The starting design was an 89-residue helical minibinder that lay with its first two helices against a mostly helical face of its target, a DUF2007 domain-containing protein from Bacteria candidate phyla.

Target sequence: MYKRVYVAPDEFTAVAIRDFLENEGIHVMLRRYETSWLDGLPKVMMGGWGEIAVSEDDYEEARRLIEIFLSSNQEI

Starting binder sequence: PSEEERAIIFRAGIYPVFALIAQAAPFTEEQMRRFRELYRETNKYLPTLSAEDLLRALRILQRAARSSDPEEILRLAQEALEAVRRASQ

Co-folded model of the target and the binder:
Amino acid sequence: MYKRVYVAPDEFTAVAIRDFLENEGIHVMLRRYETSWLDGLPKVMMGGWGEIAVSEDDYEEARRLIEIFLSSNQEI
Amino acid sequence: PSEEERAIIFRAGIYPVFALIAQAAPFTEEQMRRFRELYRETNKYLPTLSAEDLLRALRILQRAARSSDPEEILRLAQEALEAVRRASQ
């Protein structure tokens, strides 16, 4: 089962986190939030561009790696 | 920290720098397209690099992140790509 591990604020960030996680051996699903009238709510209601999801088995490791990703951003 | 741990940390540093530049740089659409291509090409090499080589690339990208000149940013991103290509050979 795939669980949401992060809500990405924009497409490039989503792709970057996916690539980082897959580089570390974690299979990732990206799901863009839709802006169409019927399929999706505006980004403001969903909190971002879309979600990064991983299997339940990978959830804790993916969370750890994402924390490293996010803390590295603050050091720049 | 072990070599493997250092490599994970430096790879984890590279991706957010690319994302920060994409978010903040004053790119035209064409310049953004060039930047995305540079990211994709650079990403191909990151799984195989040593921590030392990853750090070298990271430092070039950090210089790009501090620039406000889009052509300088693209030149530095190209320099980072060349560094990772050379390191992977």

Along binder helix 1, I8 and R11 met target E24, A12 rested on target F20 and I68, and Y15 lay among target A16, D19, F20 and F69. Binder P16, V17 and L20 faced the target's C-terminal stretch. Binder F18 and A22 joined F35, R36 and Y39 of helix 2 around target F12, while Y39 and N43 hydrogen-bonded to target D19.

All structures and effects described here were computed, with a prediction rather than an assay deciding each verdict. Each candidate was made from, and compared with, the best design so far, called the reference.

## Candidate 1: Y39->L

The replacement Y39->L, in binder helix 2, was predicted to destabilize the complex severely. The tyrosine had both leaned on target F12 and hydrogen-bonded to target D19. Leucine has neither ring nor hydroxyl, so either loss could have been responsible. The candidate could not be placed reliably on the target, and the starting design remained the reference.

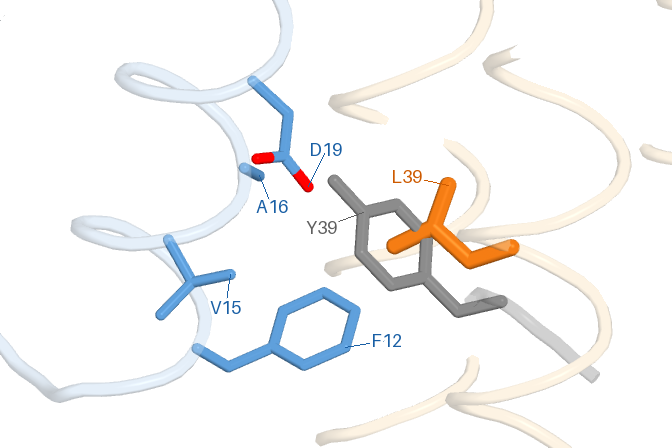
Y39->L near target F12, V15, A16 and D19, with the old side chain gray, the new one orange and target residues blue. Dashes in these pictures mark polar contacts in a single prediction; the text counts only contacts that most of the models share.

## Candidate 2: F18->L and R36->F

Together, F18->L in helix 1 and R36->F in helix 2 underperformed in silico. Both original residues had touched target F12; the new F36 still did, but L18 did not. Binder A19 and Q23 gained contact with that ring as F35 and Y39 lost it, and binder N43 lost its hydrogen bond to target D19. The rearrangement apparently cost more than it returned, although neither replacement could be blamed alone.

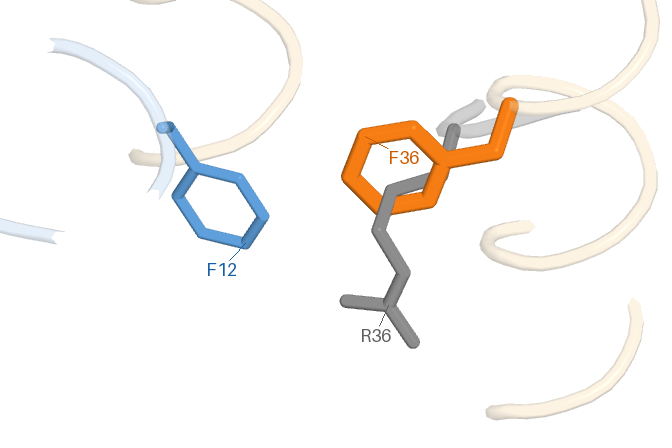
R36->F beside target F12.

## Candidate 3: V17->F and L20->V

With V17->F and L20->V in helix 1, the modelled interface deteriorated. The original side chains had made hydrophobic contact with target I76, whereas their successors only grazed target N73. Keeping both positions nonpolar was not enough, perhaps because the new shapes fitted I76 poorly. An added hydrogen bond from binder N43 to target N23 did not make up the difference.

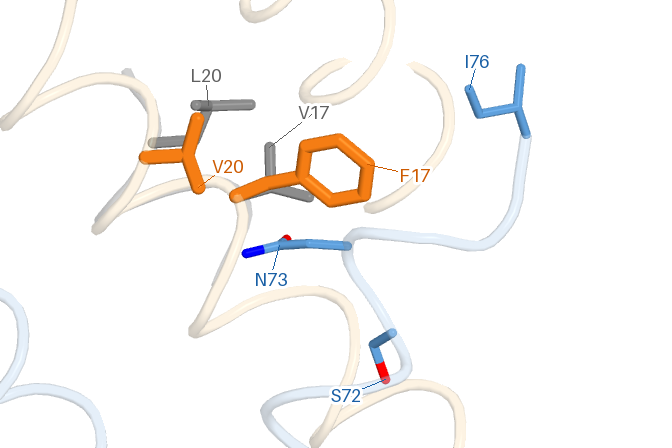
V17->F and L20->V with target S72, N73 and I76.

## Candidate 4: A12->L and Q62->E

Combining A12->L in helix 1 with Q62->E in helix 3 gave a candidate that underperformed badly in silico. Binder A12 had sat against target F20 and I68, while binder Q62 had no consistent partner. Crowding by the larger leucine was a plausible cause, but no dependable pose emerged to show it, and the added negative charge could not be excluded.

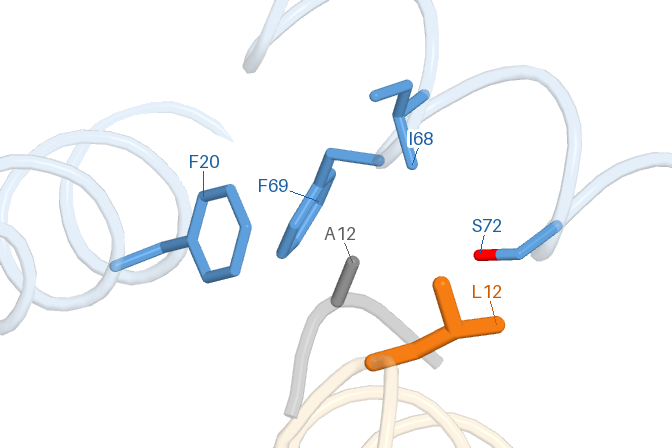
A12->L among target F20, I68, F69 and S72.

## Candidate 5: Y15->V and Y39->V

The pair Y15->V and Y39->V was predicted to destabilize the complex greatly. Binder Y15 had covered target A16, D19, F20 and F69 and hydrogen-bonded to target N23, and binder Y39 had linked target F12 and D19. Short, branched valines could probably span neither site, and they also suit helices poorly. The binder's placement became uncertain, and the two effects could not be separated.

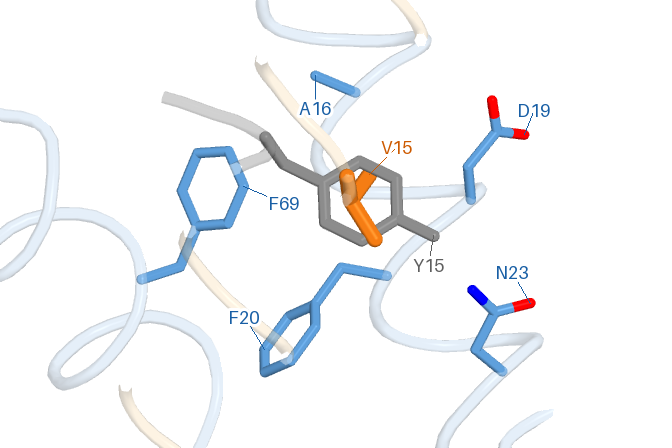
Y15->V with target A16, D19, F20, N23 and F69.

## Candidate 6: I8->T

The modelled interface improved with I8->T, early in helix 1. Isoleucine had merely rested against target E24. Threonine kept that contact, added a hydrogen bond to E24 and touched target F20, while the backbone of binder A12 gained a hydrogen bond to target S72. A side chain bearing both a hydroxyl and a methyl seemed well suited to this border between an acid and an aromatic ring. This candidate became the reference.

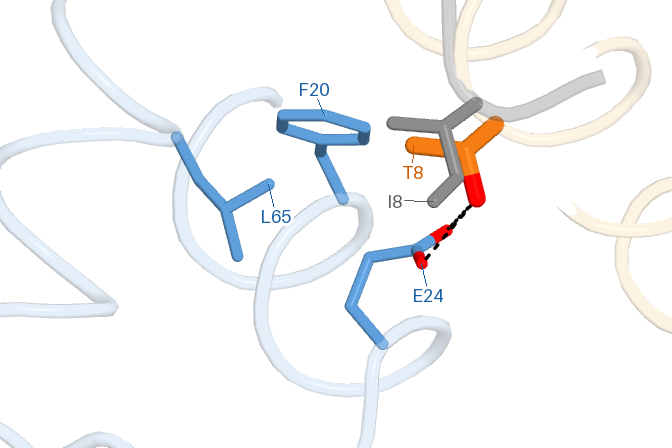
I8->T near target F20, E24 and L65.

## Candidate 7: Q23->R

In silico, Q23->R in helix 1 performed about as well as the reference. The glutamine had made no lasting contact, and arginine only brushed target D10, T13 and N73, while binder T8 lost touch with target F20. The new charge formed no salt bridge with D10, which may explain why it brought no benefit. It was not retained.

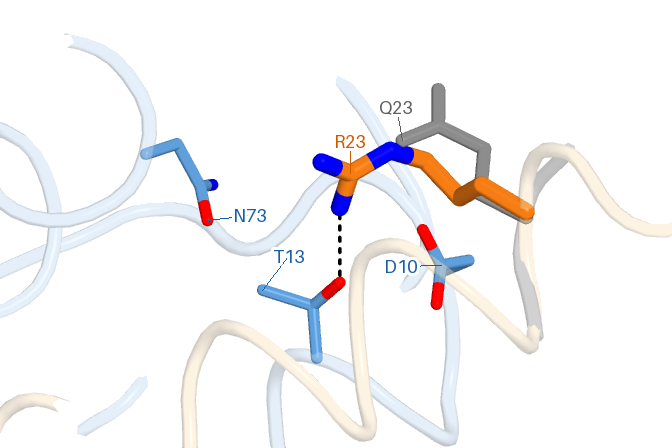
Q23->R with target D10, T13 and N73.

## Candidate 8: Y39->F

The replacement Y39->F was predicted to destabilize the complex sharply. Phenylalanine preserved the ring that had met target F12 and removed only the hydroxyl that had bonded to target D19, yet no trustworthy pose remained. This pointed to the hydroxyl, and by inference its hydrogen bond to the carboxylate, as a key part of the interface.

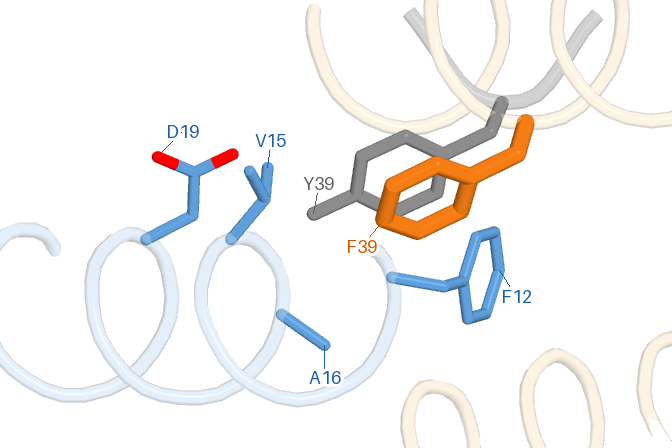
Y39->F near target F12, V15, A16 and D19.

## Candidate 9: Y39->L

Tried again, now on the reference carrying T8, Y39->L underperformed in silico by a wide margin. As before, the binder had no well-defined position without the tyrosine that joined target F12 and D19. The gain in helix 1 evidently could not cover this loss in helix 2.

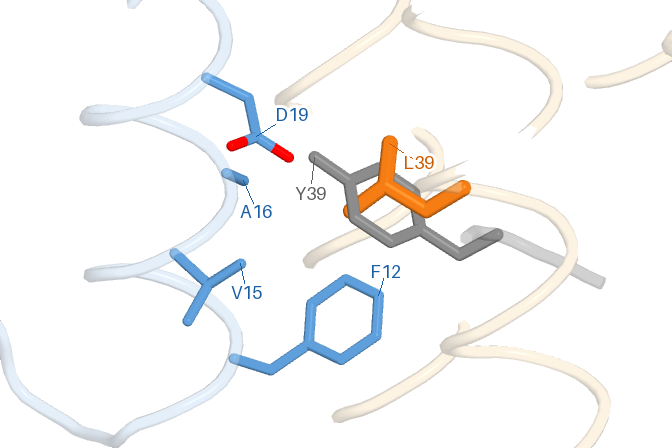
Y39->L with target F12, V15, A16 and D19.

## Candidate 10: Y15->F, P16->H and L20->Q

Three replacements in helix 1, Y15->F, P16->H and L20->Q, were together predicted to stabilize the complex. Binder F15 kept the tyrosine's packing but gave up its hydrogen bond to target N23. Where proline had touched only target F69 in the reference, H16 reached target F69, L70 and N73 and hydrogen-bonded to S72 and the F69 backbone. Binder Q20 settled against target N73, which leucine had scarcely reached.

Broader contact with the end of the target helix, and removal of a proline from a binder helix, were likely contributors, though no replacement was isolated. All three were carried forward.

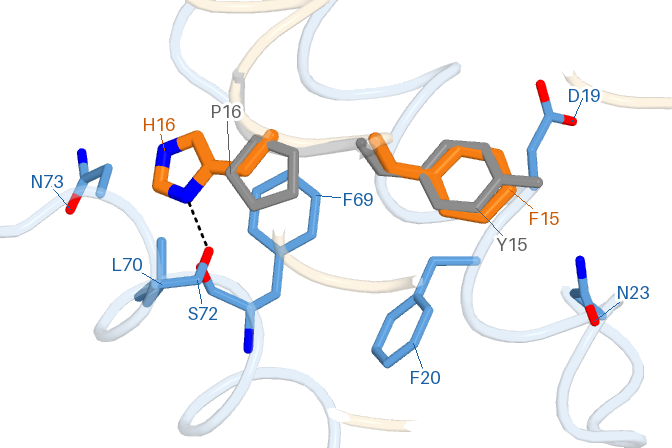
Y15->F and P16->H with target D19, F20, N23, F69, L70, S72 and N73.

## Candidate 11: L55->R

The modelled interface was no better or worse for L55->R in helix 3. Neither side chain engaged the target consistently. Contacts shifted elsewhere, with binder Q23 meeting target F12 as binder F18 and R36 left it, and binder T8 losing its hydrogen bond to target E24. These changes had no clear net effect, and the reference stood.

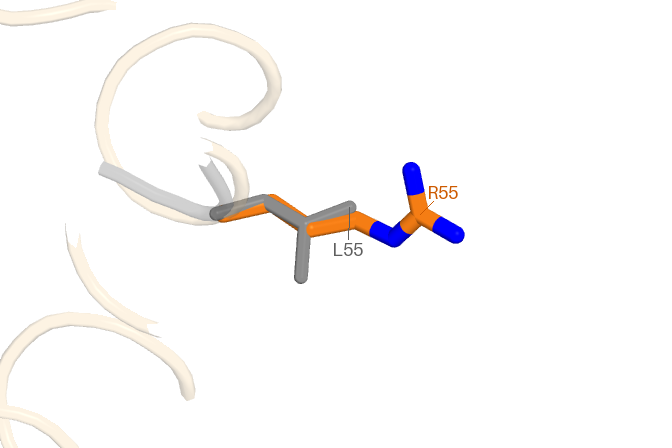
L55->R, with no target residue close enough to be drawn.

## Candidate 12: H16->M

With H16->M, the candidate roughly matched the reference in silico. Methionine lay against target F69, L70 and N73 as histidine had, but without the hydrogen bonds. This suggested that packing mattered more than polarity here, although new hydrogen bonds from binder Q20 to target N73 and binder N43 to target N23 may have compensated. Histidine was kept.

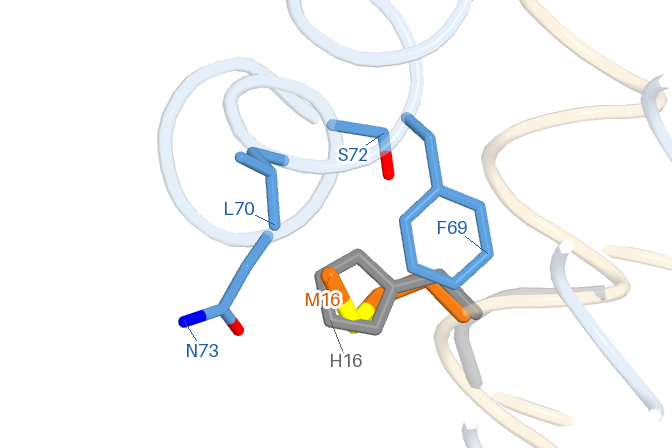
H16->M beside target F69, L70, S72 and N73.

## Candidate 13: F15->H and A19->G

The helix 1 pair F15->H and A19->G was predicted to destabilize the complex. Histidine restored a hydrogen bond to target N23 but lost the phenylalanine's contacts with target A16 and F69. Glycine gave up the alanine's contact with target T13 and only skimmed target F12 and A16. Poorer hydrophobic coverage, a more flexible helix, or both could have accounted for the result.

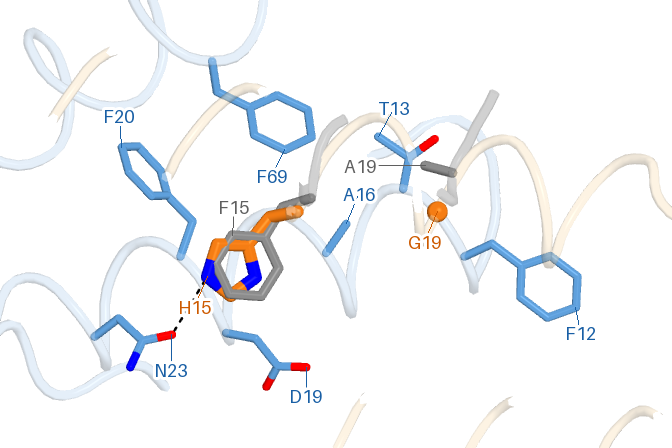
F15->H and A19->G with target F12, T13, A16, D19, F20, N23 and F69.

## Candidate 14: F18->L

On its own, F18->L left the predicted stability essentially unchanged and was not adopted. Leucine let go of target F12, as did binder Y39, while binder Q23 moved against it. The ring at binder position 18 thus appeared dispensable. In hindsight this cast suspicion on R36->F, or on the combination, in candidate 2, though the reference had changed since then.

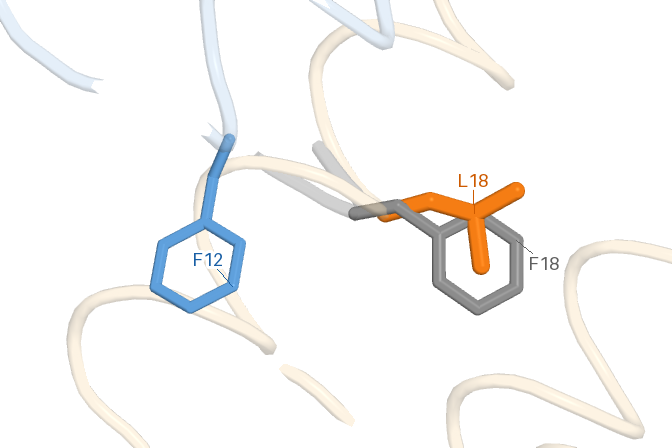
F18->L beside target F12.

## Candidate 15: R11->I and A22->L

After R11->I and A22->L in helix 1, the modelled interface deteriorated drastically. The first replacement removed the charge that had formed a salt bridge with target E24, and the second added bulk where alanine had fitted against target F12. Lost attraction and crowding were both reasonable explanations, but with two changes and no secure pose they could not be told apart.

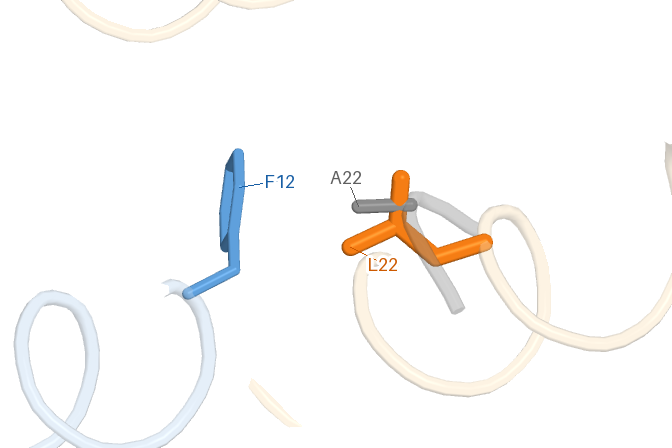
A22->L near target F12, with the candidate laid onto the reference's pose.

## Candidate 16: F10->A and N43->K

A candidate bearing F10->A in helix 1 and N43->K in helix 2 outperformed the reference in silico. Binder position 10 had no regular target contact before or after. At position 43, a hydrogen bond to target D19 became a salt bridge with accompanying packing, despite the nearby positive charge of target R18. Hydrogen bonds also appeared from binder H16 to the target S72 backbone and from binder Q62 to target N73.

Charge pairing was the most direct explanation, but an indirect effect of F10->A remained possible. Both replacements entered the reference.

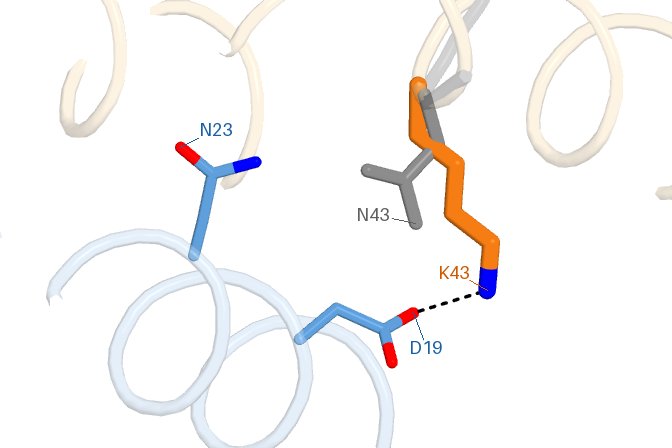
N43->K with target D19 and N23.

## Candidate 17: Y39->M and A65->Y

Pairing Y39->M with A65->Y in helix 3 was predicted to destabilize the complex heavily. Methionine held neither target F12 nor D19, and the new tyrosine lost the alanine's contact with target I76. The binder shifted, and its T8 left target F20 and E24. The result agreed with earlier losses of Y39, though bulk at position 65 may have added to it.

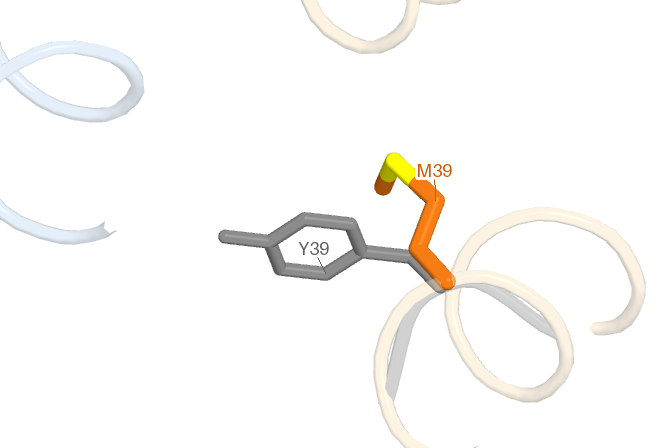
Y39->M, with the old binder laid onto the new pose and no target residue close enough to be drawn.

## Candidate 18: A12->L, Q23->R and Y39->K

The combination of A12->L, Q23->R and Y39->K underperformed markedly in silico. Binder L12 added target F69 and S72 to the alanine's contacts, binder R23 formed a salt bridge with target D10, and binder K39 formed another with target D19. Against this, position 39 lost target F12 and binder T8 lost target E24.

The contacts alone did not explain so large a decline. Since every earlier candidate with L12 or without Y39 had also fared very poorly, those two replacements were the likelier causes.

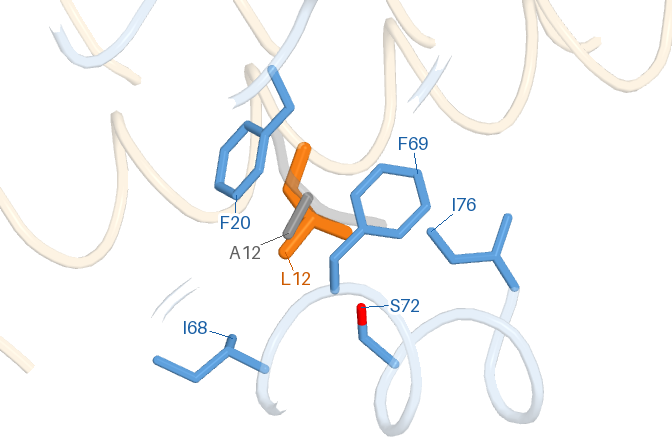
A12->L with target F20, I68, F69, S72 and I76.

## Candidate 19: V17->S and A19->Y

The replacements V17->S and A19->Y in helix 1 made the modelled interface deteriorate. Serine gave up the valine's faint contacts with target N73 and I76. Tyrosine exchanged the alanine's contact with target T13 for target F12, V15 and A16 and a hydrogen bond to D19. Meanwhile binder T8 lost target F20 and E24, so the large ring may have levered the other end of the helix away, although the serine's part was not isolated.

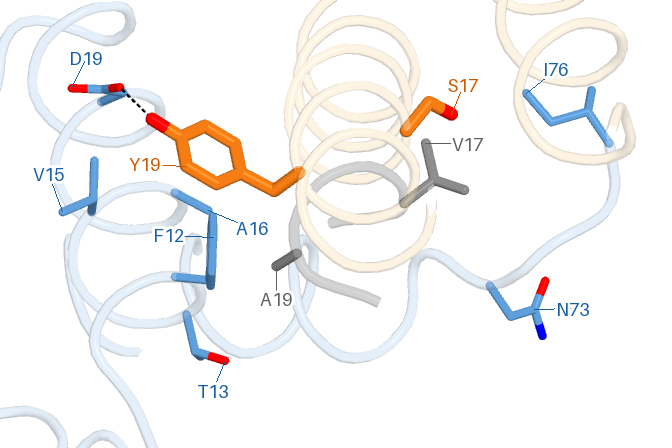
A19->Y and V17->S with target F12, T13, V15, A16, D19, N73 and I76.

## The resulting design

Candidate 16 was the best design overall and far outperformed the starting design in silico. It carried I8->T, F10->A, Y15->F, P16->H, L20->Q and N43->K, and its interface was predicted with confidence.

Final binder sequence: PSEEERATIARAGIFHVFAQIAQAAPFTEEQMRRFRELYRETKKYLPTLSAEDLLRALRILQRAARSSDPEEILRLAQEALEAVRRASQ

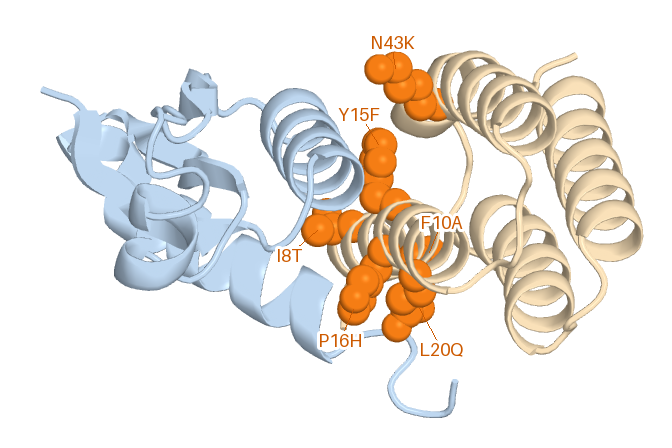
The whole final complex, with the target pale blue, the binder pale orange and side chains that differ from the start as orange spheres.

## What the target wanted from a binder

The predictions favored polar partners for two target acids. Target D19 was best served by tyrosine at binder position 39, where even phenylalanine was no substitute, alongside the lysine at 43 that arrived with F10->A. Target E24 was matched by threonine at binder position 8 and arginine at 11.

Between these anchors, the favored designs placed a hydrophobic aromatic ring at binder position 15, across target A16, F20 and F69. At binder position 16 they had a side chain long enough to reach target L70, with histidine and methionine serving about equally. Target F12 stayed surrounded by binder side chains, though F18 was expendable, and arginine alone at binder position 23 or 55 added nothing.

Above all, the predictions argued against replacing binder Y39. Less certainly, because the replacements came in combinations, they disfavored valine or histidine at 15, glycine at 19, phenylalanine at 17 or 36, and bulky substitutes for the alanines at 12, 19, 22 and 65. New contacts tended to be rewarded when the existing anchors stayed in place.